User: Which surface of the target, an HMA domain-containing protein from Bacillota, does this minibinder cover?

The target: MEKTVTINGMKCDGCVNIVKENFEKISGVQSASVDLEKKSASVTSDREISNDELQNSLSETKFTVA

The starting binder: SEERMVEKIFKYIAESLKKGKNPKEIKKILEEQVLKEIFQKATTRKSLEKVRKLLAKGTGKYLSLDKEVRNILFMIISTIIDEIDKKIAELENN

Co-folded model of the target and the binder:
């Protein structure tokens, strides 16, 4: 399964890595690909991943999932 | 040069966070101090845009820091970039 979301607030190369790392820690997520210029992330998983789960993984950041 | 200023900024923030008892408490102080220095030295839109780009790219060099320090550093840099973007927009409107 692949899901693409918009990440608001992501403005640095290191920020990309934070989002990727946090999304990849979610149970069922196999990988995440993050694009700084498009402000988007694509998550590949063996189950459906909700926007709430993605947002909760970023709770220590200023980033928001849309 | 913008390159030297940004290099010093990263070193200053990283060292300050490592020394602090609570990195979250000093986050706002570091943001204010760094922004003051940036706006004193980079007064044109072109210079601010260069500083912004260097800040965004430079975070990639700090991925190996302790996770708490690294994440706070990146949030500080993100906030600084937000304020630079506001300043650039102000300069374009005038």
């Amino acid at each position: 399964m692949e899901k693409t979301v918009t990440i608001n607030g992501m403005k640095c190369d290191g920020c990309v890595n934070i989002v990727k790392e946090n999304f990849e820690k979610i149970s069922g997520v196999q990988s995440a690909s993050v694009d700084l210029e498009k402000k988007s992330a694509s998550v590949t998983s063996d189950r459906e991943i909700s926007n709430d789960e993605l947002q909760n993984s970023l709770s220590e950041t200023k980033f928001t999932v849309a | 040069s913008e390159e030297r200023m940004v290099e010093k900024i990263f070193k200053y923030i990283a060292e300050s966070l490592k020394k602090g008892k609570n990195p979250k408490e000093i986050k706002k102080i570091l943001e204010e101090q760094v922004l003051k220095e940036i706006f004193q030295k980079a007064t044109t839109r072109k210079s601010l845009e260069k500083v912004r780009k260097l800040l965004a790219k430079g975070t990639g060099k700090y991925l190996s820091l302790d996770k708490e320090v690294r994440n706070i550093l990146f949030m500080i840099i993100s906030t600084i970039i937000d304020e630079i973007d506001k300043k650039i927009a102000e300069l374009e409107n005038n």

Advisor: It covers one helix and the neighboring loops, mainly using its own third and fourth helices. The target helix presents Asp13, Gly14, Cys15, Asn17, Ile18, Glu21 and Lys25. One loop runs from Gly9 to Cys12, and another includes Thr61 and Phe63. The structures here are modeled, so every binding effect is a prediction rather than a measurement.

User: The first trial edits the binder with Ser16→Gln + Lys46→Arg + Ser78→Asn. Only Ser78, in helix 4, has a steady contact, a hydrogen bond to the target's Gly9 backbone. What does this do to predicted affinity?

Advisor: It raises it greatly, and this becomes the parent sequence, the base for further edits. Asn78 bonds to the backbones of target Gly9 and Lys11 and rests against Cys15 and Phe63, while binder Met75 gains contact with target Ile18. The other edited residues still make no steady contact. The longer amide probably suits the loop's exposed backbone, though no edit is isolated.

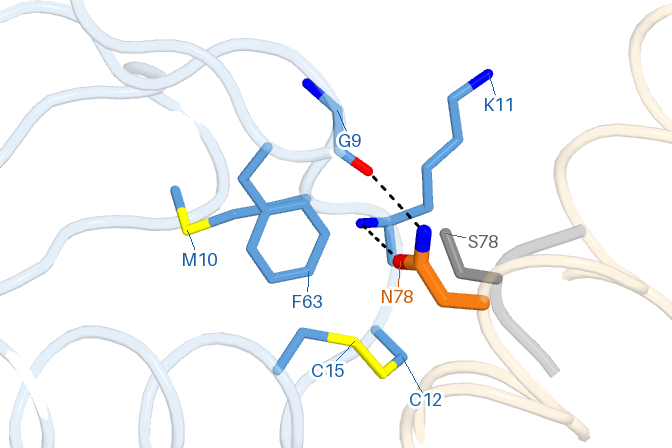
Ser78→Asn by the target's Gly9, Lys11, Cys15 and Phe63, with the old side chain gray, the new one orange and target residues blue. Each close-up shows one of several predicted models, with close polar atoms joined by dashes; the description keeps to bonds found in a majority of the models.

User: Take Lys67→Glu + Phe74→Tyr, in helix 4. Lys67 grazes target Glu21, and Phe74 lies against target Gly14 and Ile18. Is predicted binding unchanged?

Advisor: No, it goes down. Glu67 pairs with target Lys25 but sits near the like-charged Glu21. Tyr74 keeps both contacts, yet binder Thr59 loses its bond to target Asp13, and binder Leu63 leaves target Asn17. The added hydroxyl may fit this nonpolar patch poorly.

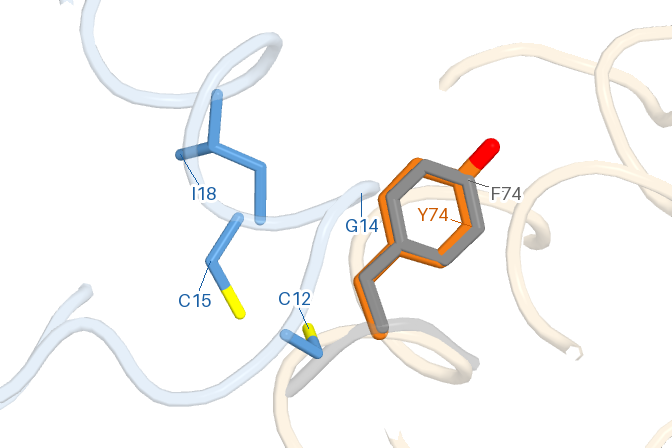
Phe74→Tyr beside the target's Gly14 and Ile18.

User: In helix 4, Asn71 touches target Ile18 and Asn78 holds the target's loop. How should Asn71→Ile + Asn78→Tyr rank against the parent sequence in predicted binding?

Advisor: Far below it. No reliable bound arrangement emerges, so new contacts are unknown. A ring at 78 may be too bulky for the loop.

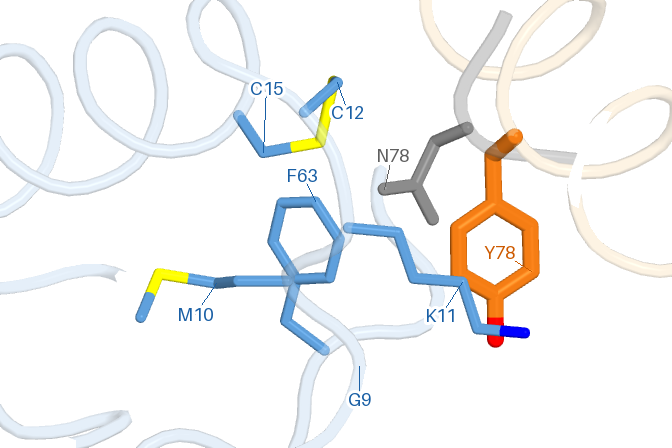
Asn78→Tyr near the target's Gly9, Lys11, Cys15 and Phe63.

User: Ala56, in helix 3, touches target Cys12 and bonds backbone to backbone with Asp13. In helix 4, Arg70 pairs with target Glu21 and Ile81 touches target Lys11. True or false: Ala56→Arg + Arg70→Pro + Ile81→Thr is predicted to outperform the parent sequence.

Advisor: False, it underperforms badly. Arg56 adds salt bridges to target Asp13 and Glu37, and Thr81 still touches Lys11, but Pro70 loses Glu21. Proline lacks a backbone NH and may distort helix 4, outweighing the new bridges.

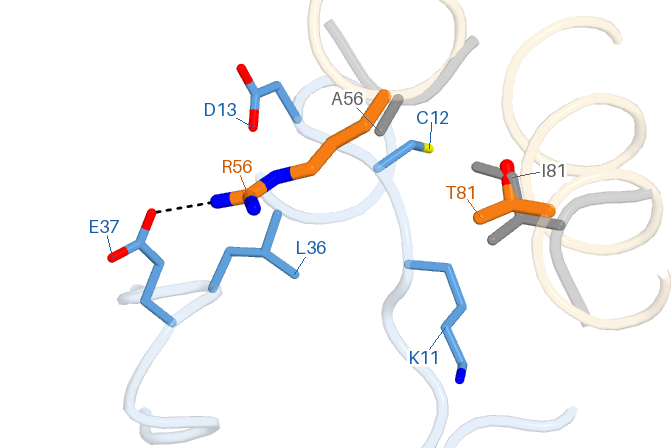
Ala56→Arg and Ile81→Thr with the target's Lys11, Cys12, Asp13, Leu36 and Glu37.

User: Ala56 sits against target Cys12, and Met75, in helix 4, against target Ile18, Thr61 and Phe63. Say whether Ala56→Asn + Met75→Tyr raises predicted binding.

Advisor: It doesn't; binding is about flat, so the parent sequence stays. Tyr75 keeps those partners and Asn56 hydrogen-bonds to target Asp13, but binder Thr59 loses its hold on Cys12 and Asp13. Gains and losses may cancel.

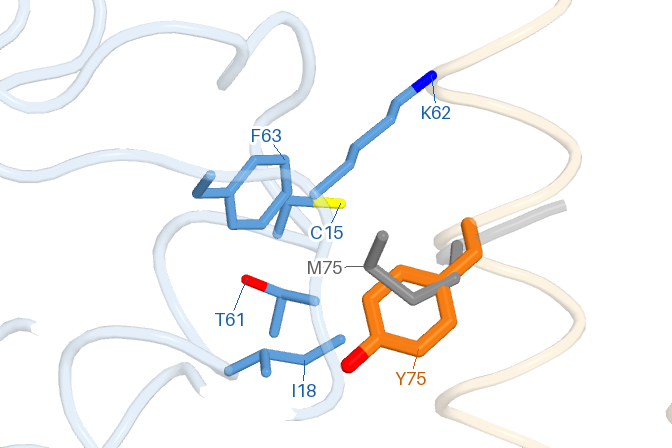
Met75→Tyr among the target's Ile18, Thr61 and Phe63.

User: Is Lys67→Ala + Phe74→Leu a predicted gain in affinity? These are the residues that brush target Glu21 and cover target Gly14 and Ile18, respectively.

Advisor: No, it reduces affinity. Ala67 has no steady contact. Leu74 keeps its partners, but binder Thr59 again loses its bond to target Asp13. Glycine leaves the target backbone exposed, and a flat phenyl ring may cover it better.

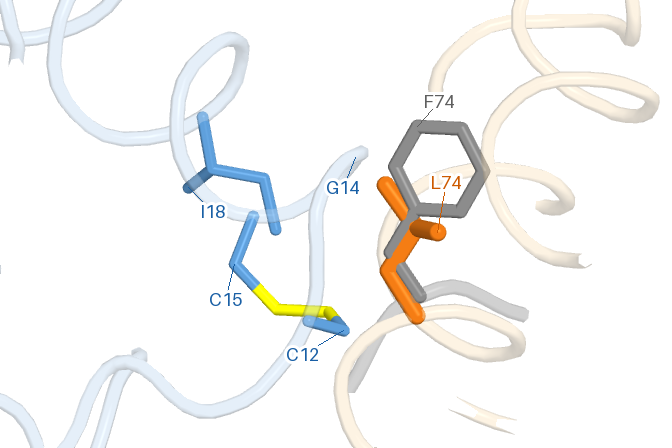
Phe74→Leu over the target's Gly14 and Ile18.

User: With Phe74 on target Gly14 and Ile18, and Ile81 on target Lys11, what does Phe74→Lys + Ile81→Gln do to modeled affinity?

Advisor: It lowers it sharply, leaving no trustworthy complex. Both nonpolar side chains turn polar, and burying a charge against Ile18 is plausibly costly.

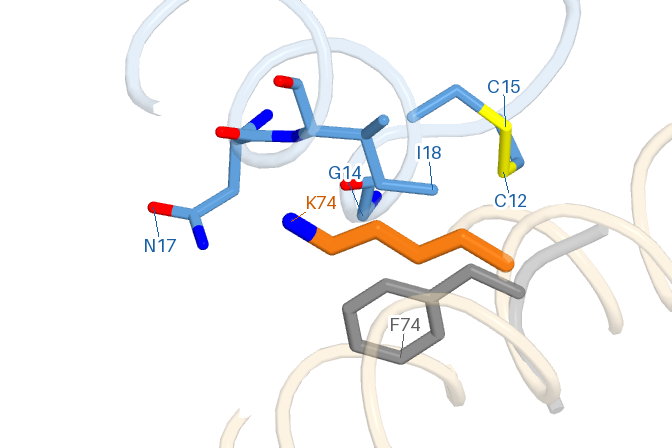
Phe74→Lys, laid onto the parent sequence's pose, near the target's Gly14 and Ile18.

User: Leu63, in a binder loop, touches target Asn17, and Arg70 bridges to target Glu21. Does Leu63→Met + Arg70→Val leave predicted binding unchanged?

Advisor: Yes, essentially, and the parent sequence stays. Neither new residue makes steady contact, and binder Thr59 trades its backbone bonds and Cys12 contact for packing against target Asp13. The Glu21 bridge seems dispensable, so its loss alone is unlikely to explain the proline variant.

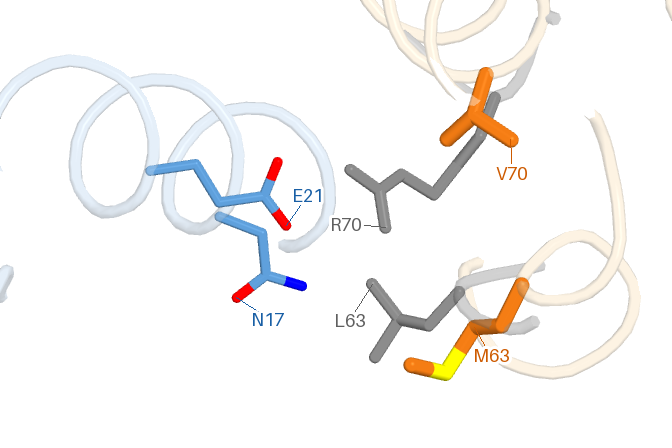
Leu63→Met and Arg70→Val opposite the target's Asn17 and Glu21.

User: Asn78 bonds to the target's Gly9 and Lys11 backbones, and Asp82, a turn along, forms a salt bridge with Lys11. Where should Asn78→Asp + Asp82→Glu rank in predicted binding?

Advisor: Below the parent sequence. Asp78 keeps the Lys11 bond but loses Gly9 and Phe63, and Glu82 moves its salt bridge to target Lys62. Aspartate lacks the amide's hydrogen-bond donor, which may matter beside backbone carbonyls.

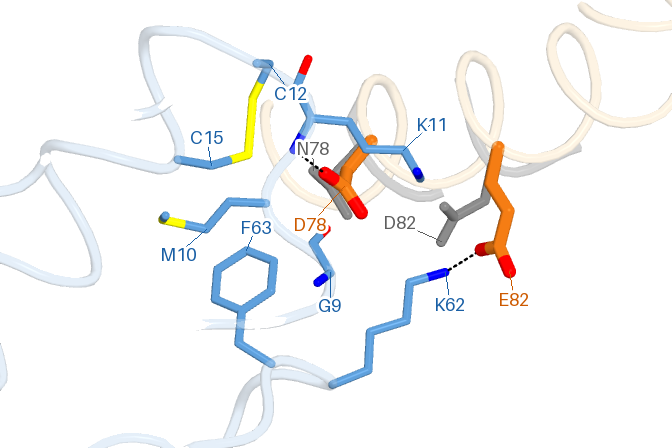
Asn78→Asp and Asp82→Glu with the target's Gly9, Lys11, Lys62 and Phe63.

User: Lys24, in helix 2, pairs with target Glu60, and Arg52, in helix 3, sits near the like-charged target Lys11. True or false: Lys24→Asn + Arg52→Trp beats the parent sequence in predicted binding.

Advisor: False, it falls far short. Neither replacement holds a steady contact. Losing the Glu60 bridge may contribute, but the contacts hardly explain so large a drop.

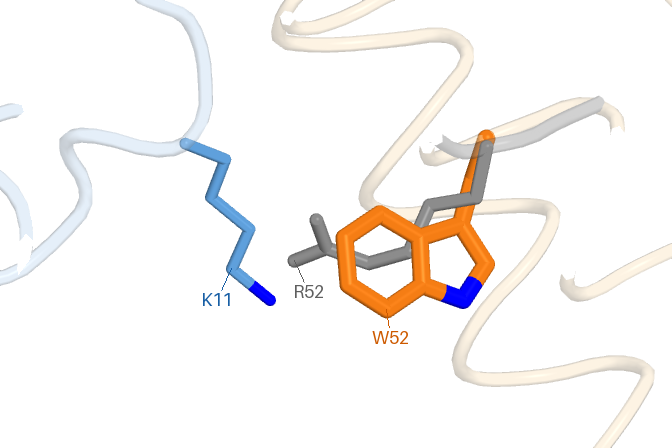
Arg52→Trp near the target's Lys11.

User: Phe74 covers target Gly14 and Ile18, while Asp82 pairs with target Lys11. Say whether Phe74→Leu + Asp82→Leu raises computed binding.

Advisor: It doesn't; it lowers it. Both leucines keep their packing, but the salt bridge goes, as does binder Thr59's bond to target Asp13. Both Leu74 variants lose that bond, hinting that the ring helps seat helix 3.

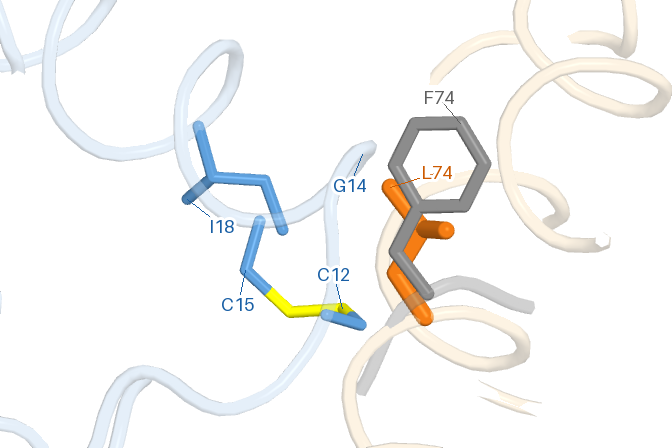
Phe74→Leu against the target's Gly14 and Ile18.

User: Arg52 is near target Lys11, Lys67 skims target Glu21, and Asn78 bonds to the target's loop. Is Arg52→Ala + Lys67→Gly + Asn78→Phe expected to gain affinity?

Advisor: No, it reduces it greatly, and the binder finds no dependable placement. This echoes the other aromatic at 78, though glycine could also loosen helix 4.

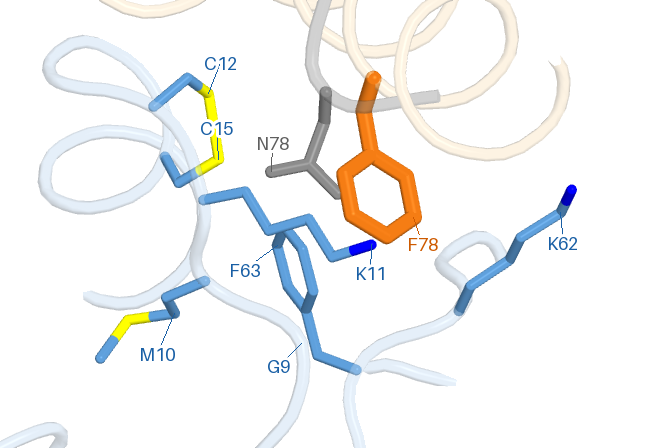
Asn78→Phe near the target's Gly9, Lys11, Cys15 and Phe63.

User: Arg52 and helix 4's Asp85 both face target Lys11, the latter in a salt bridge. What does Arg52→Tyr + Asp85→Glu do to predicted affinity?

Advisor: It lowers it. Tyr52 has no steady partner. Glu85 keeps the bridge, but binder Asp82 loses its own, and contacts with target Asp13 and Asn17 slip. The longer acid may compete with Asp82 for the lysine.

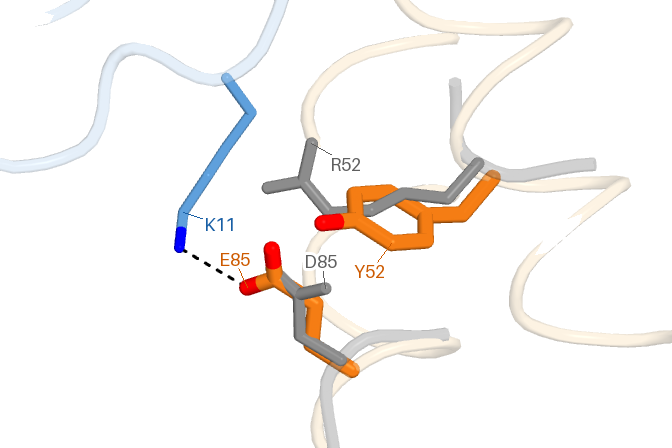
Arg52→Tyr and Asp85→Glu around the target's Lys11.

User: Lys8, in helix 1, has no steady contact. Thr59, in helix 3, touches target Cys12 and bonds to the Asp13 and Gly14 backbones. Does Lys8→Ala + Thr59→Val leave modeled binding unchanged?

Advisor: No, it goes down. Ala8 stays clear, and Val59 only skims those residues. Binder Ala56, Leu63 and Phe74 each lose a contact too. Valine has threonine's shape without its hydroxyl, which probably anchors the start of the target helix.

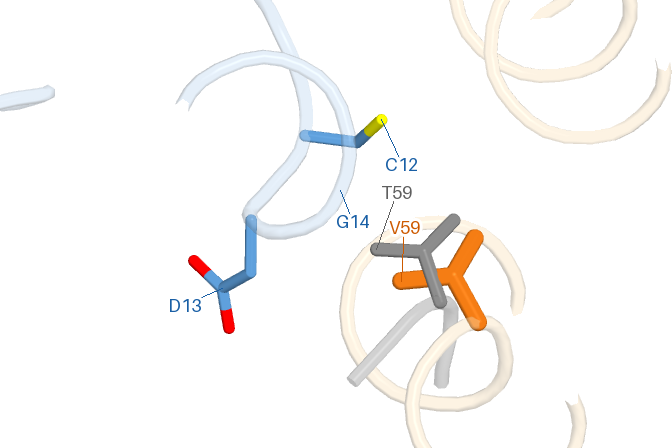
Thr59→Val beside the target's Cys12, Asp13 and Gly14.

User: Phe10, in helix 1, makes no steady contact, while Met75 meets target Ile18, Thr61 and Phe63. How should Phe10→Leu + Met75→Leu rank in predicted binding?

Advisor: Above the parent sequence, which it replaces. Leu10 stays off the target and Leu75 keeps the same partners, so contacts don't explain the gain. The less flexible leucine may suit this largely nonpolar patch, or Leu10 may help the fold.

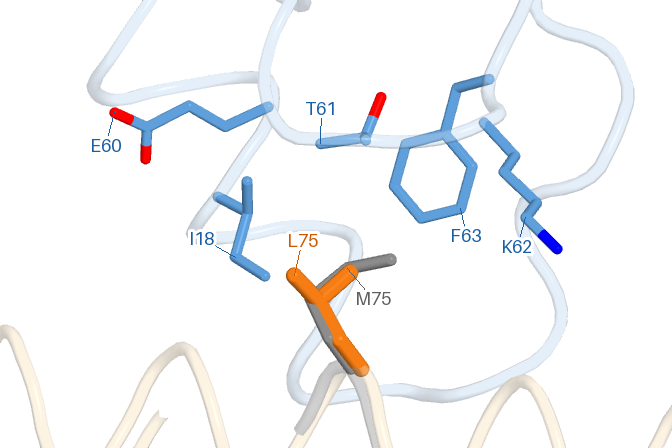
Met75→Leu among the target's Ile18, Thr61 and Phe63.

User: Glu15, in helix 1, has no steady partner, and Arg70 pairs with target Glu21. True or false: Glu15→Asp + Arg70→Lys is predicted to outperform this parent sequence.

Advisor: True, and both edits are kept. Asp15 stays off the target and Lys70 retains the bridge. With charges and contacts preserved, the cause is unclear.

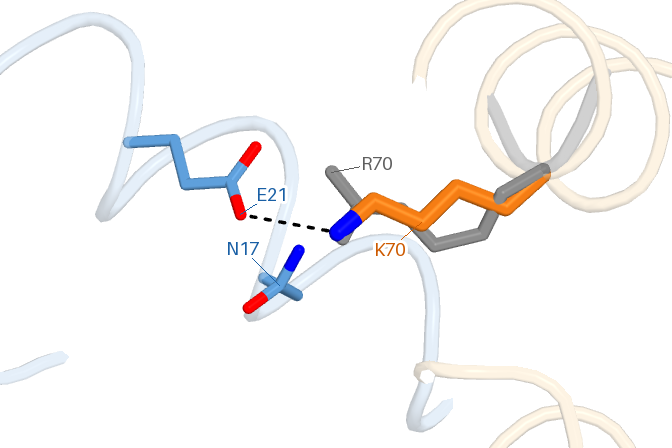
Arg70→Lys facing the target's Asn17 and Glu21.

User: Which design is best overall?

Advisor: That one, predicted to bind far better than the start. It carries Phe10→Leu + Glu15→Asp + Ser16→Gln + Lys46→Arg + Arg70→Lys + Met75→Leu + Ser78→Asn.

Its sequence: SEERMVEKILKYIADQLKKGKNPKEIKKILEEQVLKEIFQKATTRRSLEKVRKLLAKGTGKYLSLDKEVKNILFLIINTIIDEIDKKIAELENN

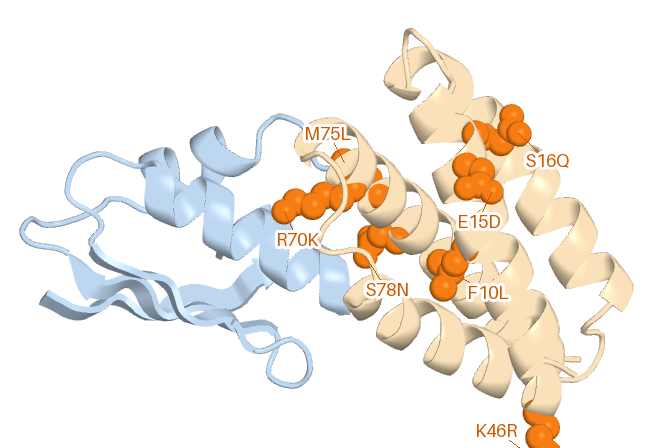
The whole final complex, with the target pale blue, the binder pale orange and side chains that differ from the start as orange spheres.

User: What does this target want from a binder?

Advisor: Since edits come in groups, each preference is an inference. The predictions favor a small amide at binder position 78 and threonine at 59, both bonding to target backbone. They favor phenylalanine at 74 over target Gly14 and Ile18, and leucine at 75 against Ile18, Thr61 and Phe63. Around target Lys11, they favor binder Ile81 with short acids at 82 and 85. Lysine suits 70, although its bridge appears optional.

The predictions argue against aromatics or aspartate at 78, charge at 74, and proline in helix 4. They also counsel keeping binder Lys24 and Arg52: despite Arg52's like-charged neighbor, every variant replacing it fares worse.